The binder covers a patch of loops and strands on a cupin type-2 domain-containing protein, where a short hydrophobic stretch lies beside a mix of acidic and basic side chains. The binder is an antibody Fv.

Target: MSSNHSAAPAARGQSQSIDLIGKISQIDGHWQPRVVAEMNDYQFKVVKVEGDFMWHRHTETDETFIVLEGELHIDVRGGPSGDGTIVLRAGQMGVVPKGVEHRPRASGEVKMLLIEPRGVVNTGDGPSSERTVENDQWI

Starting design: VH: QVQLVQSGAEVKKPGASVKVSCKASGYTFTNVIFEWVRQAPRQGLEWMGEILYYFPLERLNQKFKDRVTMTRDTSTSTVYMELSSLRSEDTAVYYCARYDSVRKESYWGQGTLVTVSS VL: DIVMTQTPLSLSVTPGQPASISCRSSQSLVLSDGISFLYWYLHKPGQPPQLLIYEGSNRFSGVPDRFSGSGSGTDFTLKISRVEAEDVGVYYCMQTLFDPYTFGGGTKVEIK

Numbering is sequential along each chain. H: and L: mark the binder's heavy and light chains, and unprefixed residues are the target's. Every structure and effect here is computed, not measured. Each variant is made from, and compared with, the best design so far, called the parent.

## Variant 1

H:N31→Y removes a hydrogen-bond partner of the D52 backbone, H:L52→W enlarges a contact with F53, and H:R59→E reverses a charge against M54 and W55, near R77. When these enter the parent, predicted binding declines sharply. No reliable pose emerges, though the larger rings may crowd the D52–F53 loop.

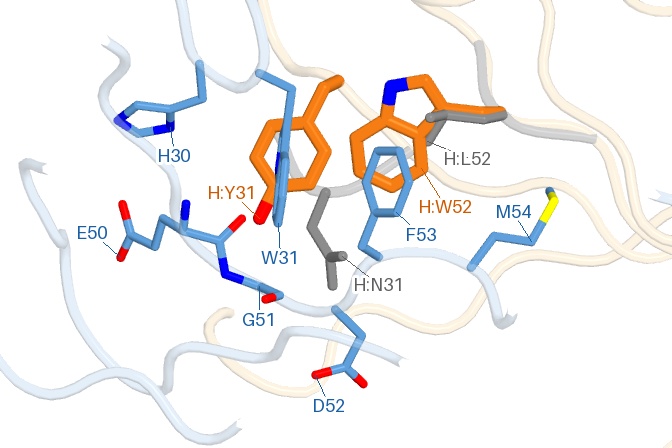
H:N31→Y and H:L52→W overlaid on the parent's pose near D52 and F53, with old side chains gray, new ones orange and target residues blue. Each close-up shows one of several predicted models, with close polar atoms joined by dashes; the text follows the consensus of the predictions, so the two can differ.

## Variant 2

H:L52→I reshapes the F53 contact, L:S32→F replaces a serine bonded to the T85 backbone, and L:F37→M takes a ring off D75 and R103. The computed call on binding is strongly unfavorable. The new contacts are uncertain, but losing the serine hydroxyl could contribute.

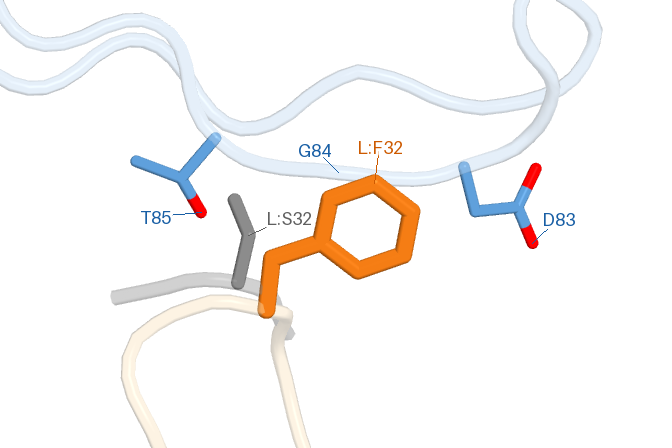
L:S32→F beside D83, G84 and T85.

## Variant 3

H:N31→F and H:I33→Y put rings at the D52 backbone contact and against F53 and M54, while H:E58→R replaces the salt-bridge partner of R131. If they go ahead, the parent is expected to be much the better binder. Crowding and charge repulsion are both plausible, with no dependable pose to separate them.

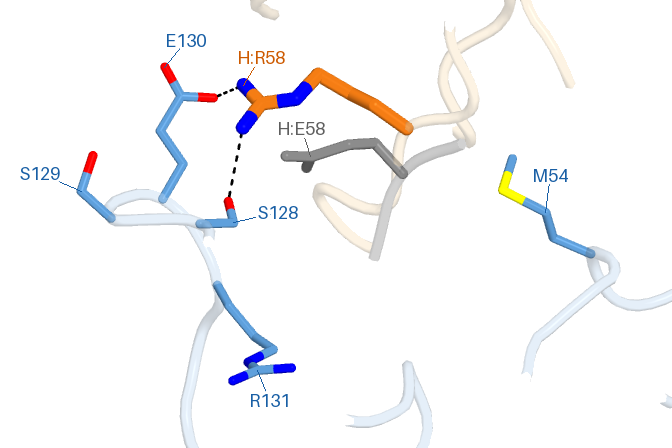
H:E58→R near E130 and R131.

## Variant 4

L:D99→W removes an acid near E101, and L:Y101→E replaces a ring that grazes W55 and R103. The pair probably impairs binding, according to the prediction. The binder's placement is uncertain, so contacts offer no explanation.

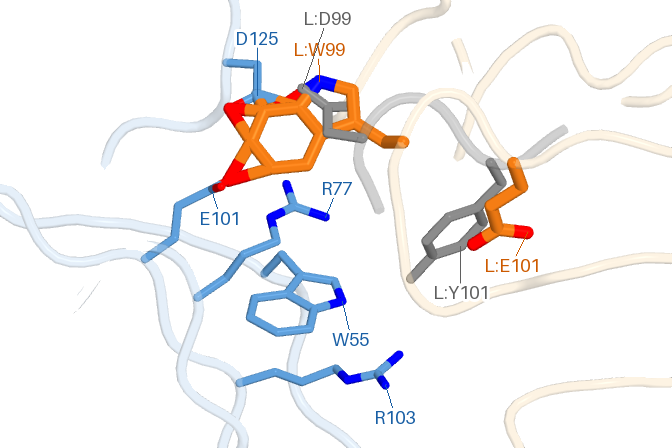
L:D99→W and L:Y101→E near W55, E101 and R103.

## Variant 5

H:F55→E, H:E58→K and L:F37→Y alter, respectively, packing on F53, the R131 salt bridge, and packing on D75 and R103. In predicted binding, this is neither a clear gain nor a loss, and the parent stays. L:Y37 keeps the R103 contact and hydrogen-bonds to D75 and R105, while H:E55 and H:K58 only brush the target. Light-chain gains may offset heavy-chain losses.

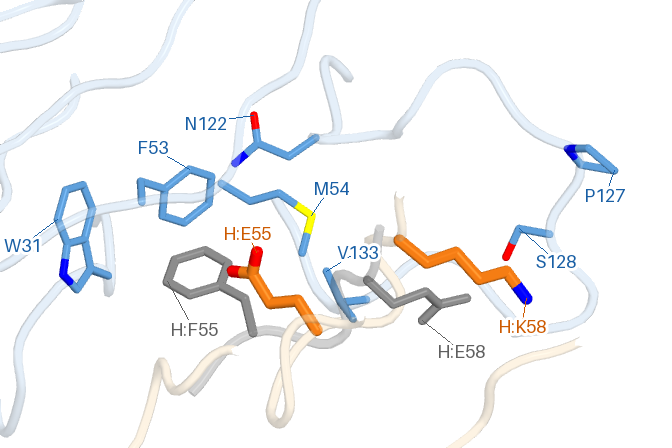
H:E58→K and H:F55→E near F53, M54 and N122.

## Variant 6

H:T30→Q and L:I35→K change residues that skim the target's H30 and R105, and H:I33→W enlarges one resting on F53 and M54. With these introduced, modelled binding falls steeply and no trustworthy pose remains. As in variant 3, H:33 may lack room for a ring.

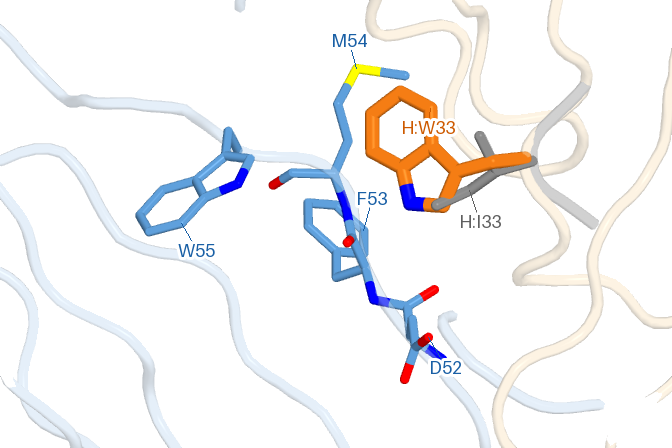
H:I33→W overlaid on the parent's pose near F53 and M54.

## Variant 7

H:N31→Y alters the D52 backbone contact, H:L57→Q makes a contact with F53 and M54 polar, and L:F37→Y adds a hydroxyl by D75 and R103. The predicted verdict on binding is very unfavorable, with no settled pose. Since variant 5 tolerates L:Y37, suspicion falls on the heavy-chain changes.

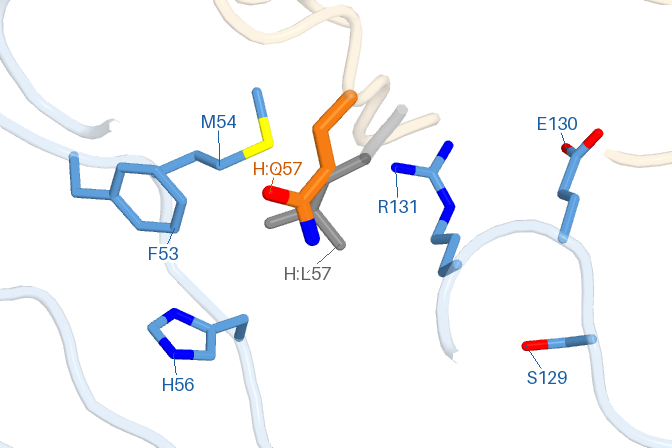
H:L57→Q beside F53, M54 and H56 of the target.

## Variant 8

H:F55→E takes a ring off F53, H:E58→A removes the R131 salt bridge, and L:T96→D replaces a residue lightly touching W55 and R103. If these are made, the parent is predicted to bind far better. Thinning both heavy-chain contacts may be costly, but the pose is too uncertain to tell.

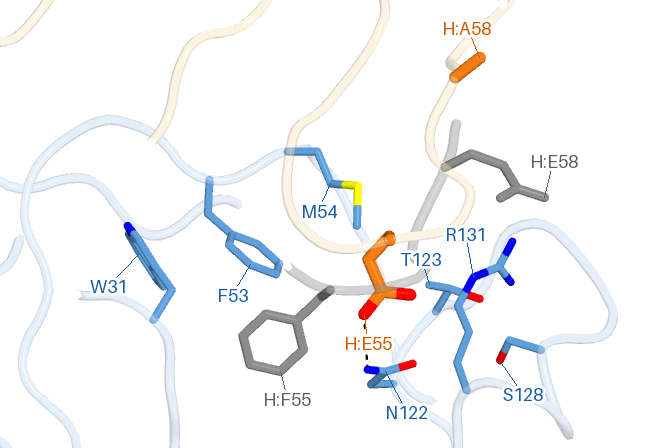
H:F55→E and H:E58→A near F53 and R131.

## Variant 9

H:L52→W adds bulk against F53, while H:S101→V and L:S32→W replace serines bonded to D52 and the T85 backbone. In the model, the set probably impairs binding severely. No convincing pose forms, and lost hydroxyls or added bulk could be responsible.

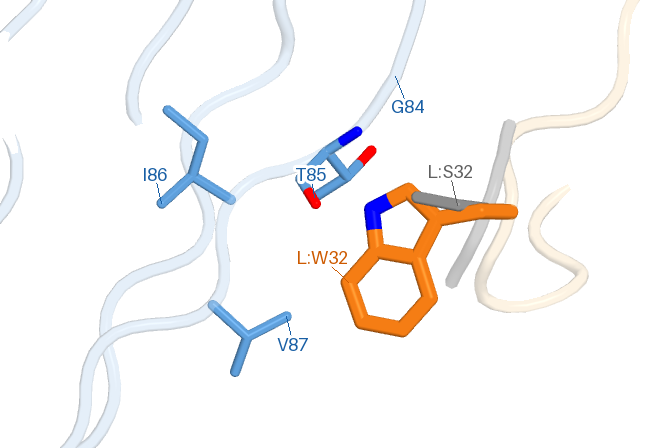
L:S32→W overlaid on the parent's pose near G84, T85 and V87.

## Variant 10

H:N31→Q lengthens the D52 backbone's partner, H:E50→D shortens a side chain on M54, and L:L31→F enlarges one on D75, D83 and G84. For predicted binding, this is a long step backward. The geometry is unresolved, but such mild changes suggest that fit matters at one or more of these sites.

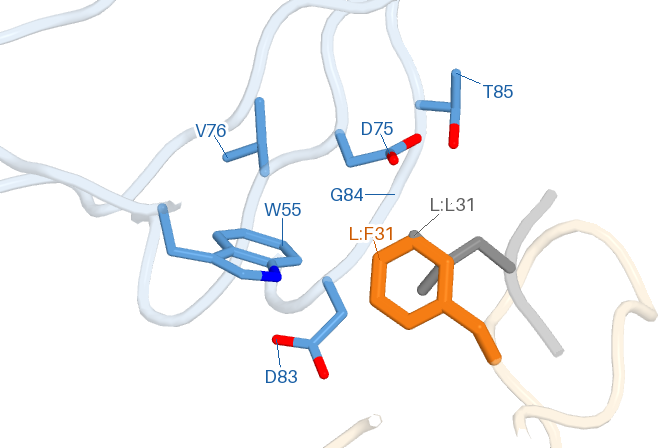
L:L31→F beside D75, D83 and G84.

## Variant 11

H:Y54→S and H:P56→D alter glancing contacts with Q32 and R131, and H:R59→W replaces the arginine on M54 and W55. When they enter the parent, computed binding drops heavily, leaving no clear pose. Losing proline may loosen the loop, or tryptophan may not fit.

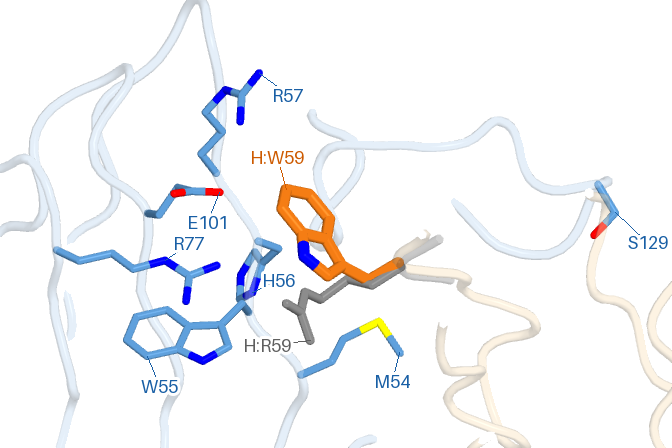
H:R59→W near M54, W55 and R77.

## Variant 12

H:N31→D charges the residue bonded to the D52 backbone, and L:I35→W enlarges one grazing R105. The modelled effect on binding is strongly unfavorable. Repulsion from D52 is possible, though no reliable pose supports this.

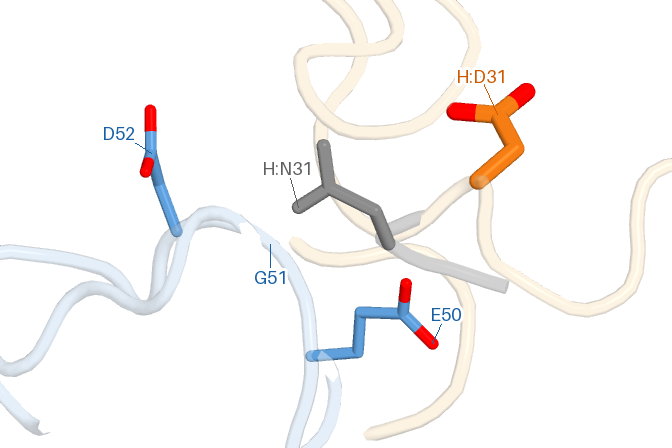
H:N31→D beside E50, G51 and D52.

## Variant 13

H:R59→K changes the base on M54 and W55, H:S101→N replaces a D52 hydrogen-bond partner, and L:L31→D charges the contact with D75, D83 and G84. If these go ahead, the parent remains by far the better predicted binder. The pose is doubtful, but an acid beside two aspartates is a likely liability.

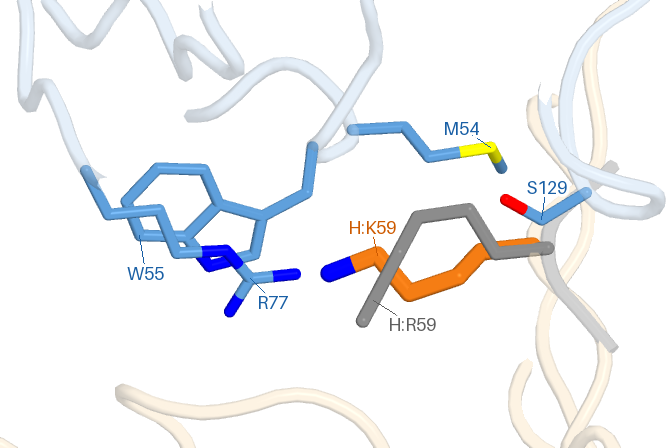
H:R59→K overlaid on the parent's pose near M54, W55 and R77.

## Variant 14

L:D33→Y removes an acid bonded to the target's H73 and R105. L:T96→Y enlarges a faint contact with W55 and R103, and L:L97→D replaces a leucine that lies on W55 and bonds to R77 through its backbone. Predicted binding probably suffers greatly. Without a firm pose, the lost R105 salt bridge and W55 packing are only candidate causes.

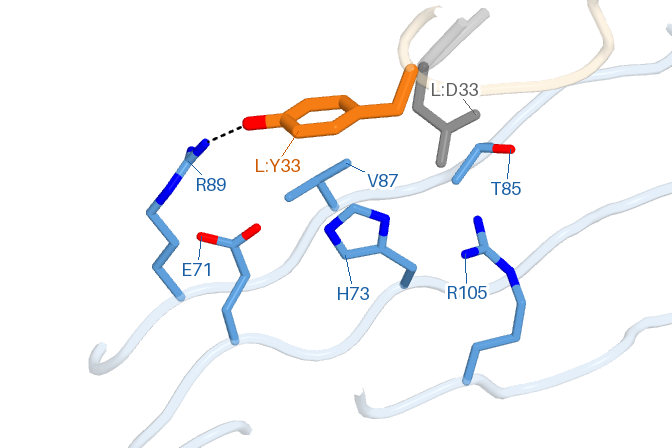
L:D33→Y near the target's H73, T85 and R105.

## Variant 15

H:T30→Y enlarges a residue skimming the target's H30, and H:E58→Q neutralizes the partner of R131. In terms of predicted binding, this is an improvement, and it becomes the parent.

H:Q58 makes a backbone-to-backbone hydrogen bond with D125 and rests against G126, while H:Y30 has no consistent contact. H:S101 now packs against G51 and D52, and its hydrogen bond moves to the D52 backbone. The new hold on the D125 loop may outweigh the lost salt bridge, though neither change is tested alone.

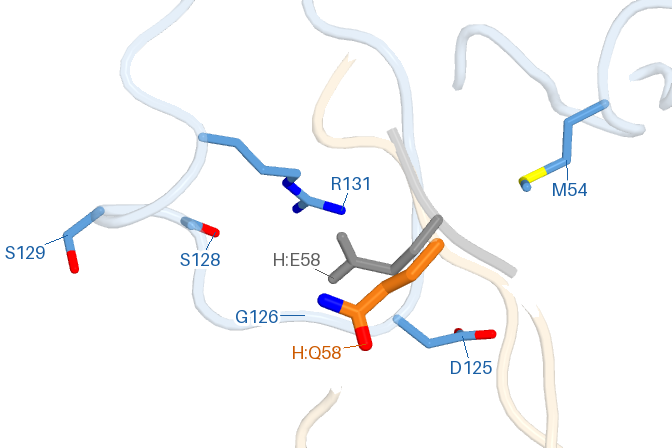
H:E58→Q near D125, G126 and R131.

## Variant 16

H:Y99→R changes a residue with no lasting target contact, L:I35→V trims one now packed against R105, and L:T96→D replaces one brushing W55. When these are introduced, predicted binding improves, and all three carry forward.

L:D96 forms a salt bridge and a backbone hydrogen bond with R103. L:V35 only grazes R105, which L:F37 now packs against, and H:R99 finds no steady partner. Pairing with R103 is the likeliest benefit, but the same change appears in variant 8, so it does not guarantee a gain.

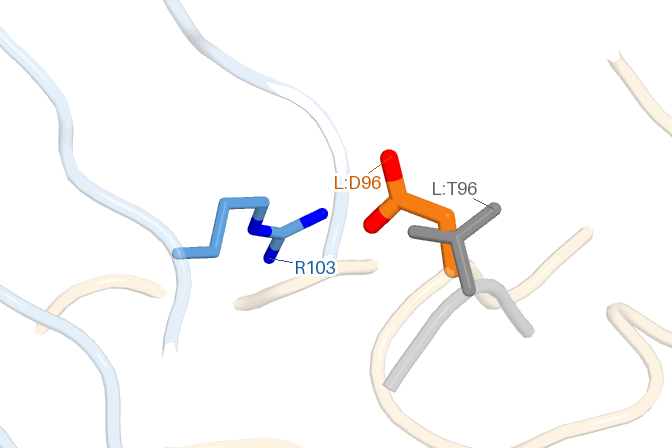
L:T96→D beside R103.

## Variant 17

L:F60→A shrinks a residue without steady target contact, and L:F98→Y adds a hydroxyl to a ring grazing R77 and D83. L:D99→E lengthens an acid that now bridges to R77 but sits near E101. The computed call on binding is favorable, and the changes are kept.

L:Y98 lies against R77 and hydrogen-bonds to D83. L:E99 keeps the R77 bridge, with D125 replacing E101 as its like-charged neighbour. H:R59 gains a salt bridge with E101, though it also nears R57. The tyrosine's bond and the rearranged charges may both help.

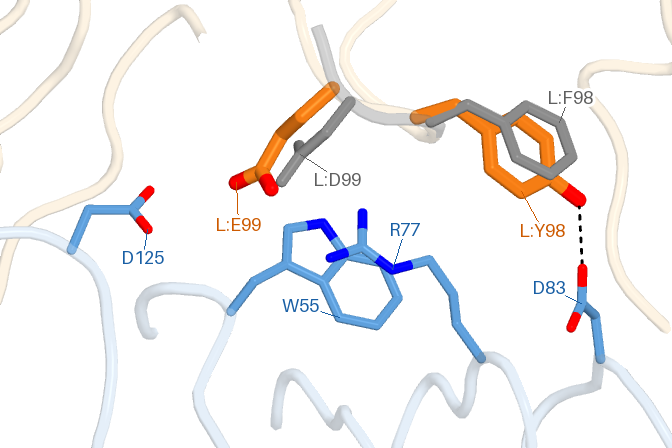
L:D99→E and L:F98→Y near R77, D83 and D125.

## The resulting design

Variant 17 is the best overall, with predicted binding far better than the start and a modelled interface of moderate confidence. It carries H:T30→Y, H:E58→Q, H:Y99→R, L:I35→V, L:F60→A, L:T96→D, L:F98→Y and L:D99→E.

Final design: VH: QVQLVQSGAEVKKPGASVKVSCKASGYTFYNVIFEWVRQAPRQGLEWMGEILYYFPLQRLNQKFKDRVTMTRDTSTSTVYMELSSLRSEDTAVYYCARRDSVRKESYWGQGTLVTVSS VL: DIVMTQTPLSLSVTPGQPASISCRSSQSLVLSDGVSFLYWYLHKPGQPPQLLIYEGSNRASGVPDRFSGSGSGTDFTLKISRVEAEDVGVYYCMQDLYEPYTFGGGTKVEIK

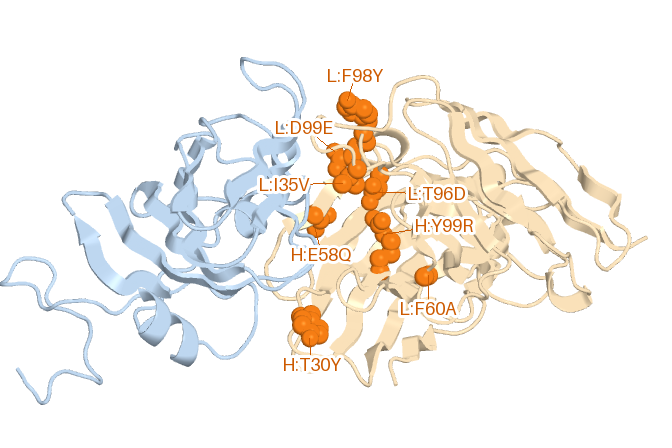
The final complex, with the target pale blue, the binder pale orange and side chains that differ from the start as orange spheres.

## What the target wants

On the heavy chain, the predictions favor medium-sized aliphatic residues at H:33, H:52 and H:57 against F53 and M54, with small polar H:N31 and H:S101 bonding to the D52 backbone. H:Q58 meets the D125 loop, and H:R59 lies on M54 and W55 while pairing with E101 and D125.

On the light chain, they favor acids facing the target's arginines: L:D33 with R105, L:D96 with R103 and L:E99 with R77. Around these, L:L31 covers D75, D83 and G84, L:L97 covers W55, and an aromatic L:37 lies on R103. Hydroxyl-bearing L:S32 and L:Y98 reach the T85 backbone and D83.

Because changes come in groups, single-position rules are inferences. Even so, the predictions argue against large rings at H:31, H:33, H:52 or L:32, and against polar or charged replacements for the leucines at H:57, L:31 and L:97. They favor preserving that core and adding matched polar contacts at its edges.